The target was the DUF4279 domain-containing protein of *Actinokineospora alba*.

Target sequence: MPTVRIRQYVYLGLVSRQVSAAEVTARLGVEPDRVRVRGARSTRPPIPVFHAWEVVCDEPRLRVDEQLARVVHRLTPHHAEIVALARELRSADPQHGGAVMRVVRYLAAEDGAEEELSSPDARLQKLPGQHHLLSWTVDREVLEFLSAVEATLDVDEYG

Starting nanobody, numbered sequentially along the chain: QVQLVETGGGLVQPGGSLRLSCAASGFNFRKHIVGWARQVPGKGLEWVSYIHIVGETYYQDSVKGRFTISRDNAKSTVYLQMNSLKPEDTAVYYCATYNEFLLPEDNFASWGQGTQVTVSS

Predicted starting complex, target first:
Amino acid sequence: MPTVRIRQYVYLGLVSRQVSAAEVTARLGVEPDRVRVRGARSTRPPIPVFHAWEVVCDEPRLRVDEQLARVVHRLTPHHAEIVALARELRSADPQHGGAVMRVVRYLAAEDGAEEELSSPDARLQKLPGQHHLLSWTVDREVLEFLSAVEATLDVDEYG
Amino acid sequence: QVQLVETGGGLVQPGGSLRLSCAASGFNFRKHIVGWARQVPGKGLEWVSYIHIVGETYYQDSVKGRFTISRDNAKSTVYLQMNSLKPEDTAVYYCATYNEFLLPEDNFASWGQGTQVTVSS
Repeated sequence: MPTVRIRQYVYLGLVSRQVSAAEVTARLGVEPDRVRVRGARSTRPPIPVFHAWEVVCDEPRLRVDEQLARVVHRLTPHHAEIVALARELRSADPQHGGAVMRVVRYLAAEDGAEEELSSPDARLQKLPGQHHLLSWTVDREVLEFLSAVEATLDVDEYG
Repeated sequence: QVQLVETGGGLVQPGGSLRLSCAASGFNFRKHIVGWARQVPGKGLEWVSYIHIVGETYYQDSVKGRFTISRDNAKSTVYLQMNSLKPEDTAVYYCATYNEFLLPEDNFASWGQGTQVTVSS
């Protein structure tokens, strides 16, 4: 029976075709984990299409809800500035600009975490089938943050 | 599993038309830039046309006005209507996709198997 192997990560992105990630960094005073520069790979056509400023959690062995909490906690000290900027970016590009929280999961990744089957009590045996990273929630704190920045929660799962 | 399947190629006389289709599966098509590249004999791979998730279209100068790209997100399909075909359009045409929202190490351009277009008298 094939073993579920999970690799997953989350990030909050501030996305714009007009405002660069460098400008976002300057306005927030927060260094991102990743940036994308519109057109950096190709200018005709522009690839990437968007500038993006991203704070990422890809800590191995964390559930998605733990990863979301890490991103939100890192951004919370800058809450008012992020809310104002995210609304500005969305106003300039209502369909595609602004804030997004993305969740990306690979459930059959060669480099993914295997289900933990060990038990701290030698008299107990964990049966396979409930991978410890499968379930996750969106906690109230995360929901409140997403609502404040007017972000979508966008989930991609790959089998 | 990401799959891209090109169809619609063939042999056509100069001035003729062809419509290429690319059926996509295994990924969230709406989030991808999709487009067409071609491998011209004796030359490298070159972009022909692409369509952004915002609906903006781009064309290589040599095909502008003759080729039209479109996408149907409900069918996960991208099309290339090729009119006024010339012998220099002869190539293997590949459907290609790119999701710029993944981490860089995960974000590989995916390509189909290609479909041959031959424009010859």

All structures and changes in binding were computed rather than measured.

## Trial 1: Asn99 and Ala109

N99Q+A109I was predicted to strengthen binding, and the variant became the baseline, the design on which further replacements were made. In CDR3, Asn99 had grazed the target's Asp156 and Tyr158, whereas Gln99 grazed only Asp156. Ile109, larger than alanine, just reached target Arg41. These marginal contacts did not explain the gain.

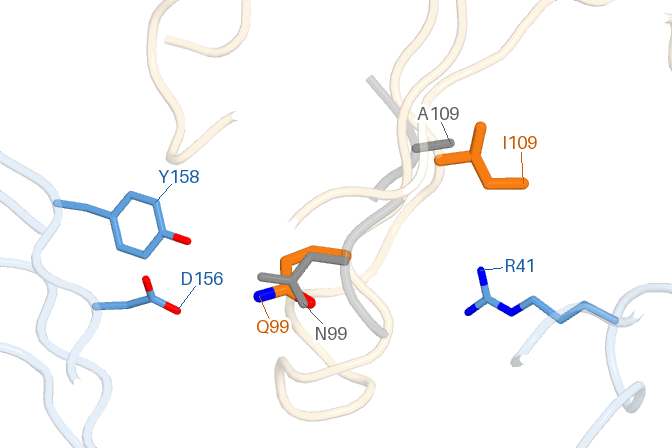
N99Q+A109I near target Arg41, Asp156 and Tyr158, with old side chains gray, new ones orange and target residues blue. Throughout, dashed lines are the polar contacts of just the one model drawn; some don't hold up in repeat predictions, and the text doesn't count them.

## Trial 2: Phe27 and Glu105

Following F27D+E105P, the target was predicted to be bound better than by the baseline, and both replacements were kept. In CDR1, Phe27 had lacked a stable partner, but Asp27 lay against target Tyr158 and hydrogen-bonded to the Gly159 backbone. In CDR3, Pro105 gave up a salt bridge to target Arg34 but removed a negative charge near Asp58. The new contacts or the reduced repulsion could have been responsible.

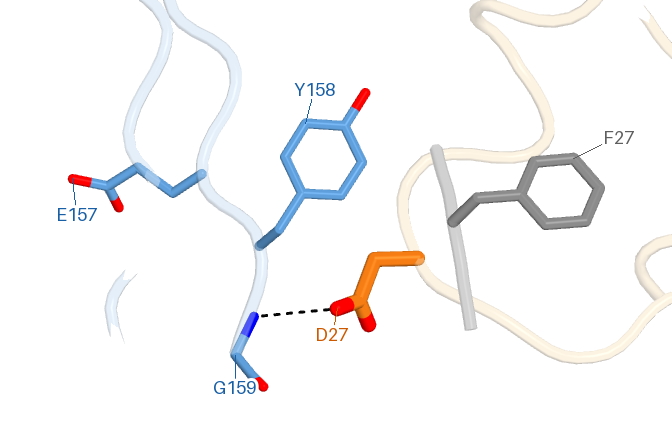
F27D beside target Glu157, Tyr158 and Gly159.

## Trial 3: Phe101 and Leu103

The F101G+L103P variant was predicted to bind far less tightly than the baseline and was discarded. Gly101 kept the backbone hydrogen bond to target Tyr11 but lost the ring's contacts with Arg36, Phe50 and Arg102. Pro103, which has no amide hydrogen, lost the backbone bond to target Tyr9, along with leucine's contacts with Tyr11 and Val56. Both replacements probably loosened CDR3 from the target's strands.

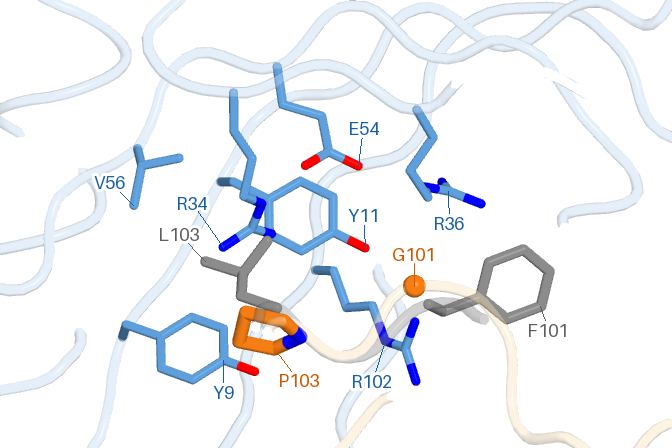
F101G+L103P among target Tyr9, Tyr11, Arg34, Arg36, Val56 and Arg102.

## Trial 4: His52 and Gln99

The predicted affinity conferred by H52N+Q99N exceeded that of the baseline, and the pair was carried forward. In CDR2, the smaller Asn52 still touched target Val49 but left Phe50, which the binder's Ile53 now met. The restored Asn99 hydrogen-bonded to target Tyr158, as Gln99 had by then. The binder's Asn28 also gained a hydrogen bond to target Asp156, and its Ile33 reached target Ile47, suggesting a better fit of neighboring residues.

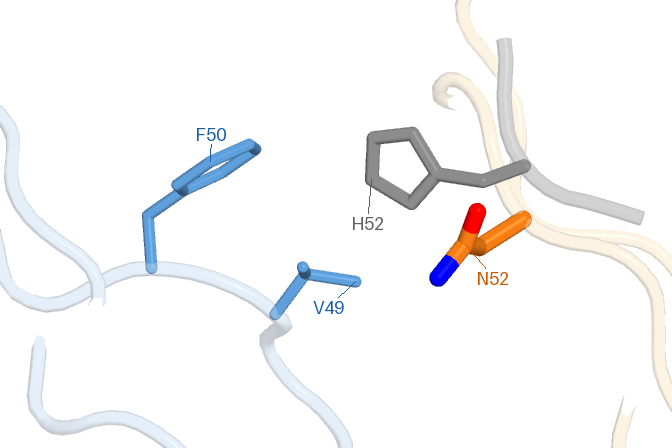
H52N beside target Val49 and Phe50.

## Trial 5: Tyr50 and Glu100

In the Y50D+E100M variant, modelled recognition of the target was far poorer, so the baseline stood. Tyr50 had rested against the target loop at Pro45, Pro46 and Ile47. Glu100 had formed a salt bridge with target Arg36 and hydrogen bonds to the Val49 and Phe50 backbone. The variant could not be placed reliably, so any penalty from losing the ring or the glutamate's charge remained an inference.

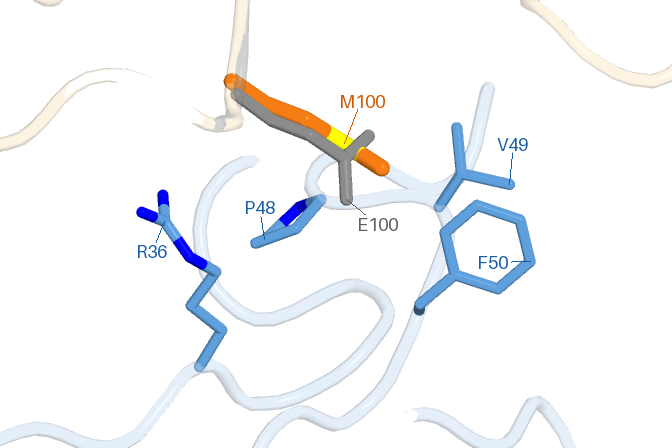
E100M with target Arg36, Pro48, Val49 and Phe50.

## Trial 6: Asp27 and Leu103

Once D27F+L103P was introduced, the predicted interaction weakened greatly, and neither replacement was kept. Returning to Phe27 removed its position's contact with target Tyr158, and the adjacent Asn28 lost its bond to target Asp156. Pro103 again forfeited the backbone bond to target Tyr9 and the contacts with Tyr11 and Val56. Losses in CDR1 and CDR3 could both have contributed.

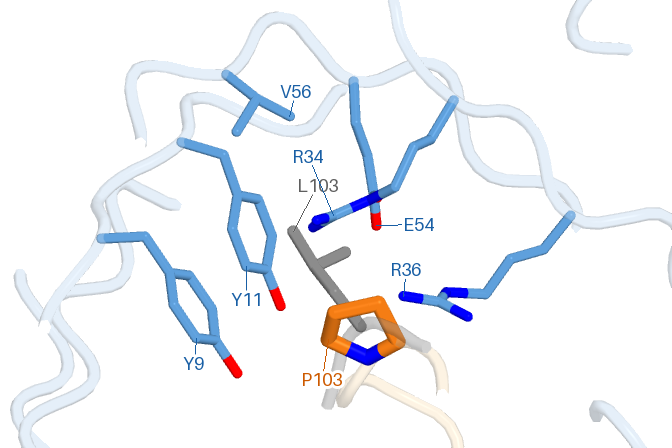
L103P among target Tyr9, Tyr11, Arg34 and Val56.

## Trial 7: Leu103 and Pro104

L103P+P104G was predicted to weaken binding severely and was set aside. Of leucine's target partners, Pro103 retained only Tyr9, without the backbone bond, while Gly104 lost proline's contact with target Arg34. Shifting the rigid proline and adding a flexible glycine may have reshaped this stretch of CDR3.

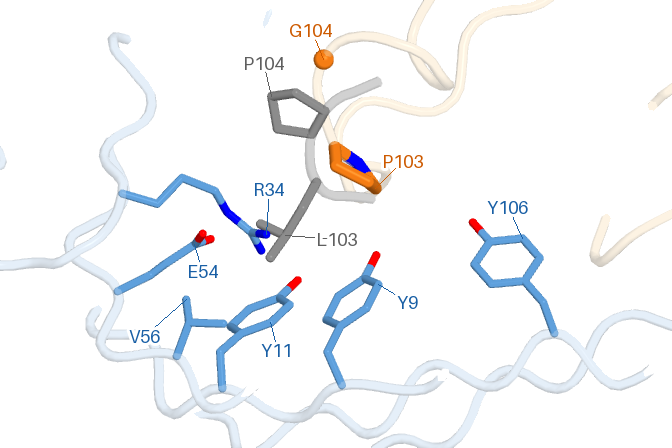
L103P+P104G near target Tyr9, Tyr11, Arg34 and Val56.

## Trial 8: Tyr98 and Leu102

Following Y98S+L102I, the target was expected to be bound far worse than by the baseline, which was retained. Tyr98 had hydrogen-bonded to target Arg41 and covered Ile47 and Pro48, while Leu102 had met target Val104 and Tyr158. No dependable arrangement emerged for the variant. Serine was probably too short to do the tyrosine's work, although isoleucine's different branching could also have mattered.

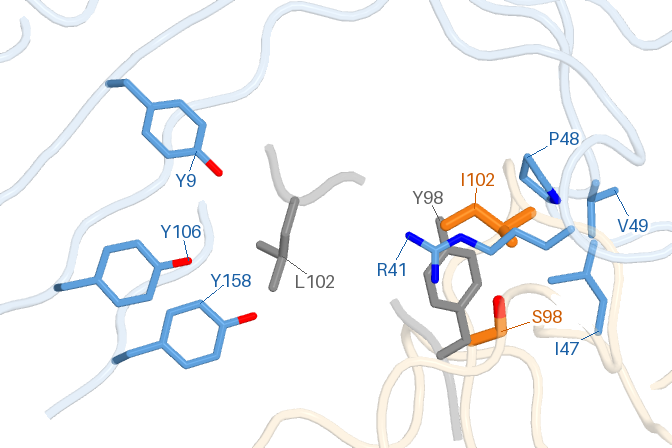
Y98S+L102I laid onto the baseline's pose, with target Arg41, Ile47, Pro48 and Tyr158.

## Trial 9: Tyr58 and Leu102

The Y58F+L102V variant was predicted to bind less tightly than the baseline and was dropped. Lacking the hydroxyl, Phe58 in CDR2 kept contact with target Pro45 but not Arg44. Val102 no longer reached target Val104 and only brushed Tyr9, Tyr106 and Tyr158. Both shorter side chains appeared to fill their sites less completely.

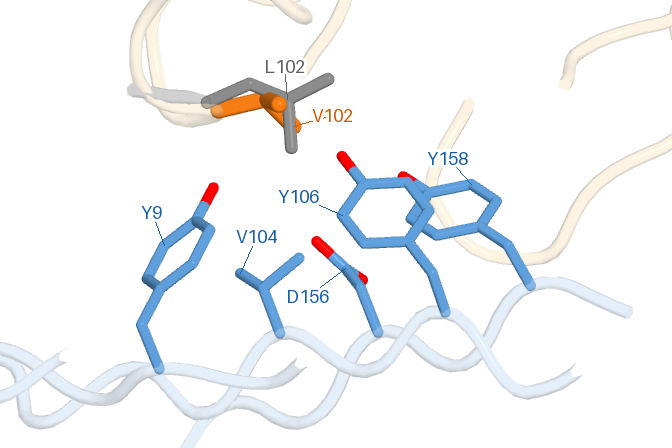
L102V among target Tyr9, Val104, Tyr106 and Tyr158.

## Trial 10: Asn107 and Phe108

The computed affinity conferred by N107Y+F108T trailed far behind that of the baseline, which stayed in place. Asn107's backbone had hydrogen-bonded to target Arg41, whereas Tyr107 merely skimmed it. Thr108 lost phenylalanine's faint contact with the same arginine. The framework's Trp47 also left target Pro45 and Ile47, so the disturbance seemed to spread beyond CDR3.

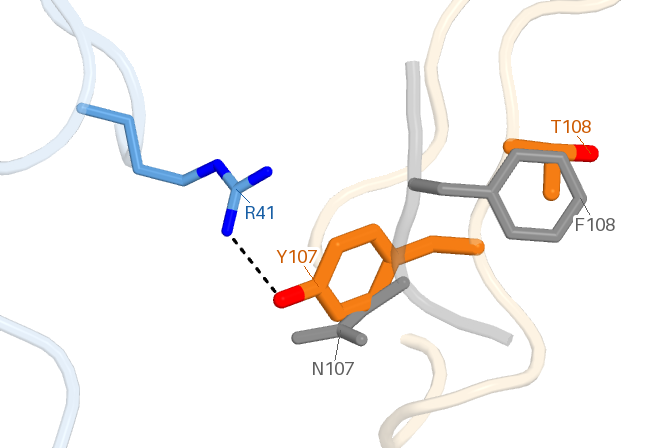
N107Y+F108T beside target Arg41.

## Trial 11: Phe101 and Phe108

In the F101Y+F108A variant, predicted recognition was poorer than in the baseline, and the pair was not adopted. Tyr101 preserved phenylalanine's contacts and added a backbone bond to target Arg36. Despite further gains elsewhere, the binder's Trp47 left target Pro45 and Ile47, and its Tyr50 lost the bond to target Pro46. Phe108 may have supported the binding surface from within, though it was never replaced alone.

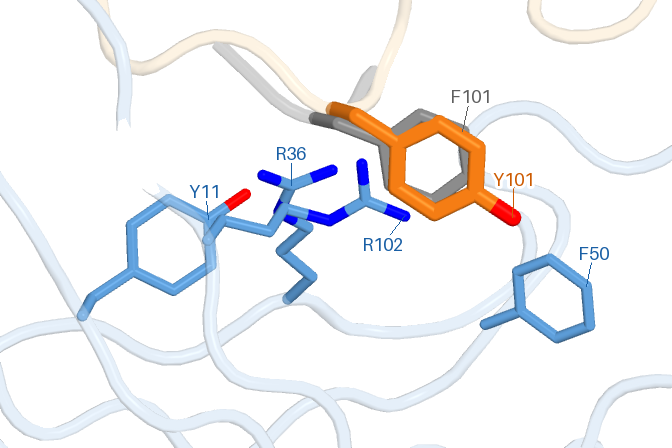
F101Y among target Tyr11, Arg36, Phe50 and Arg102.

## Trial 12: Tyr58 and Asp106

Once Y58I+D106Y was introduced, the modelled interaction weakened sharply, leaving the baseline unchanged. Ile58 maintained the contacts with target Arg44 and Pro45. The binder's new Tyr106 hydrogen-bonded to target Asp111 but surrendered aspartate's salt bridge to target Arg7 and hydrogen bond to target Tyr106. The lost charge pairing was a plausible cause.

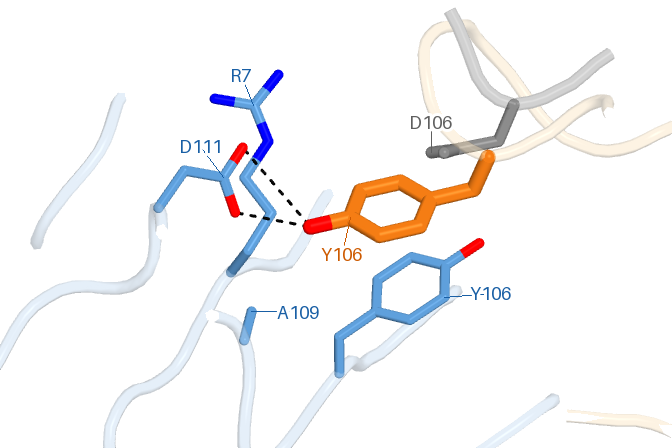
D106Y near target Arg7, Tyr106 and Asp111.

## Trial 13: Leu103 and Phe108

The L103R+F108A variant was computed to bind less tightly than the baseline and was rejected. Arg103 kept the backbone bond to target Tyr9 and paired with Asp58, but it lost Tyr11 and Val56 and brought positive charge close to Arg34. The binder's Trp47 and Tyr50 suffered the same losses as in trial 11, possibly because of the shared Ala108.

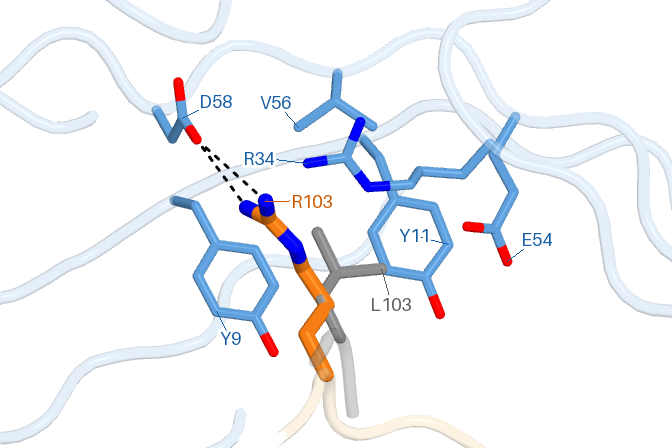
L103R among target Tyr9, Tyr11, Arg34, Val56 and Asp58.

## Trial 14: Lys31 and Asn107

Following K31R+N107T, predicted binding was far worse than for the baseline, and neither replacement was retained. In CDR1, Lys31 had formed salt bridges with target Asp154 and Asp156, whereas Arg31 paired only with Asp154 and remained near the like-charged Arg102. Thr107, like Tyr107, lost the backbone bond to target Arg41, suggesting that asparagine helped position the main chain.

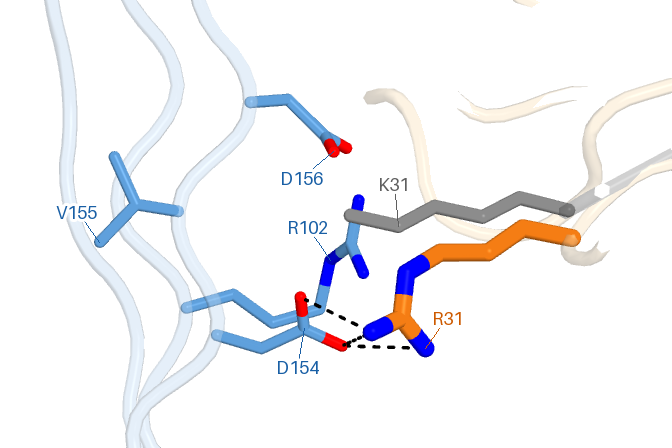
K31R beside target Arg102, Asp154 and Asp156.

## Trial 15: Phe101 and Asp106

The predicted affinity conferred by F101D+D106G fell far below that of the baseline, which was kept. Asp101 formed salt bridges with target Arg36 and Arg102 but lost contact with Phe50. Gly106 gave up the salt bridge to target Arg7 and the hydrogen bond to target Tyr106. The new charge pairs apparently could not offset these losses.

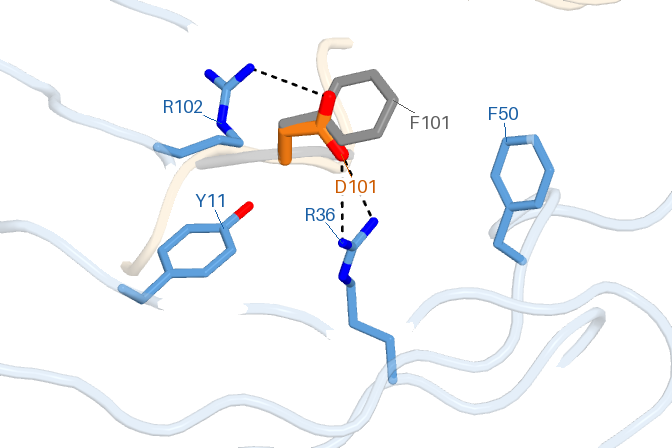
F101D among target Tyr11, Arg36, Phe50 and Arg102.

## Trial 16: Ile33 and Tyr50

In the I33P+Y50F variant, modelled recognition was poorer than in the baseline, and the pair was discarded. Pro33 lost isoleucine's hydrophobic contacts with target Ile47 and Val49. Phe50 still lay against target Pro45 and Ile47 but had no hydroxyl to bond with the Pro46 backbone. Either loss could have loosened the hold on this loop.

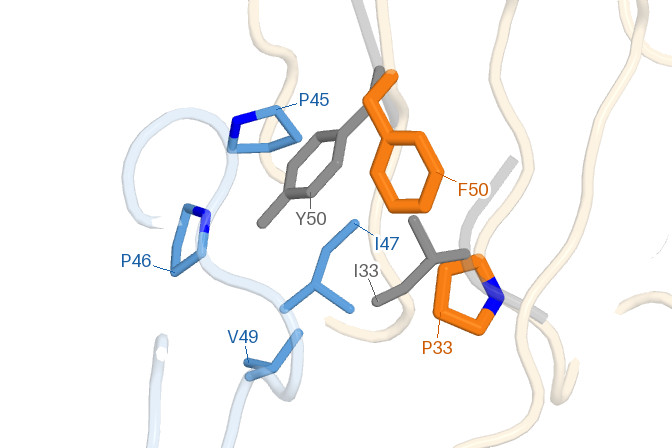
I33P+Y50F against target Pro45, Pro46, Ile47 and Val49.

## The resulting design

The best design was that of trial 4, which differed from the start by F27D+H52N+E105P+A109I. It was predicted to bind far better than the starting nanobody, with moderate confidence in the modelled interface.

Final sequence: QVQLVETGGGLVQPGGSLRLSCAASGDNFRKHIVGWARQVPGKGLEWVSYINIVGETYYQDSVKGRFTISRDNAKSTVYLQMNSLKPEDTAVYYCATYNEFLLPPDNFISWGQGTQVTVSS

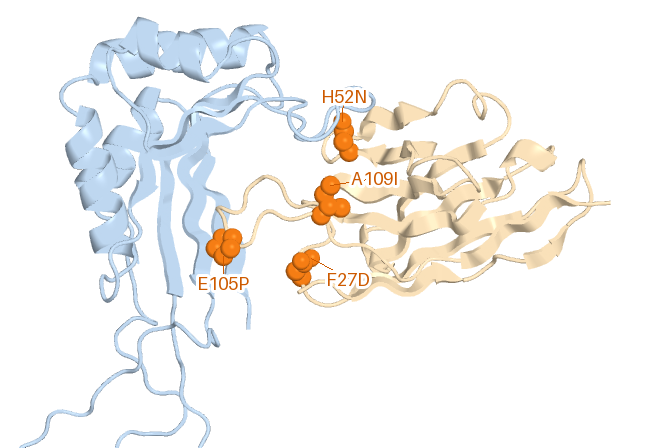
The final complex, with the target pale blue, the binder pale orange and side chains differing from the start as orange spheres.

Because replacements came in pairs, preferences at single positions were inferred. Along the target's strands, the predictions favored a hydrophobic CDR3 segment of Phe101, Leu102 and Leu103, with its backbone bonded to target Tyr11 and Tyr9. They favored acidic flanks, Glu100 for target Arg36 and Asp106 for target Arg7, together with Lys31 opposite target Asp154 and Asp156.

Against the target loop from Arg41 to Phe50, they favored tyrosines at binder positions 50 and 98, offering both rings and hydroxyls, supported by Ile33, Trp47, Tyr58 and Asn107. Asp27, the compact Asn52, the uncharged Pro105 and Ile109 accompanied the predicted gains.

The predictions disfavored variants that placed proline at binder position 103, shortened the central hydrophobic side chains, removed the flanking acids or replaced Asn107 or Phe108. New salt bridges did not rescue variants that also lost established nonpolar contacts and hydrogen bonds.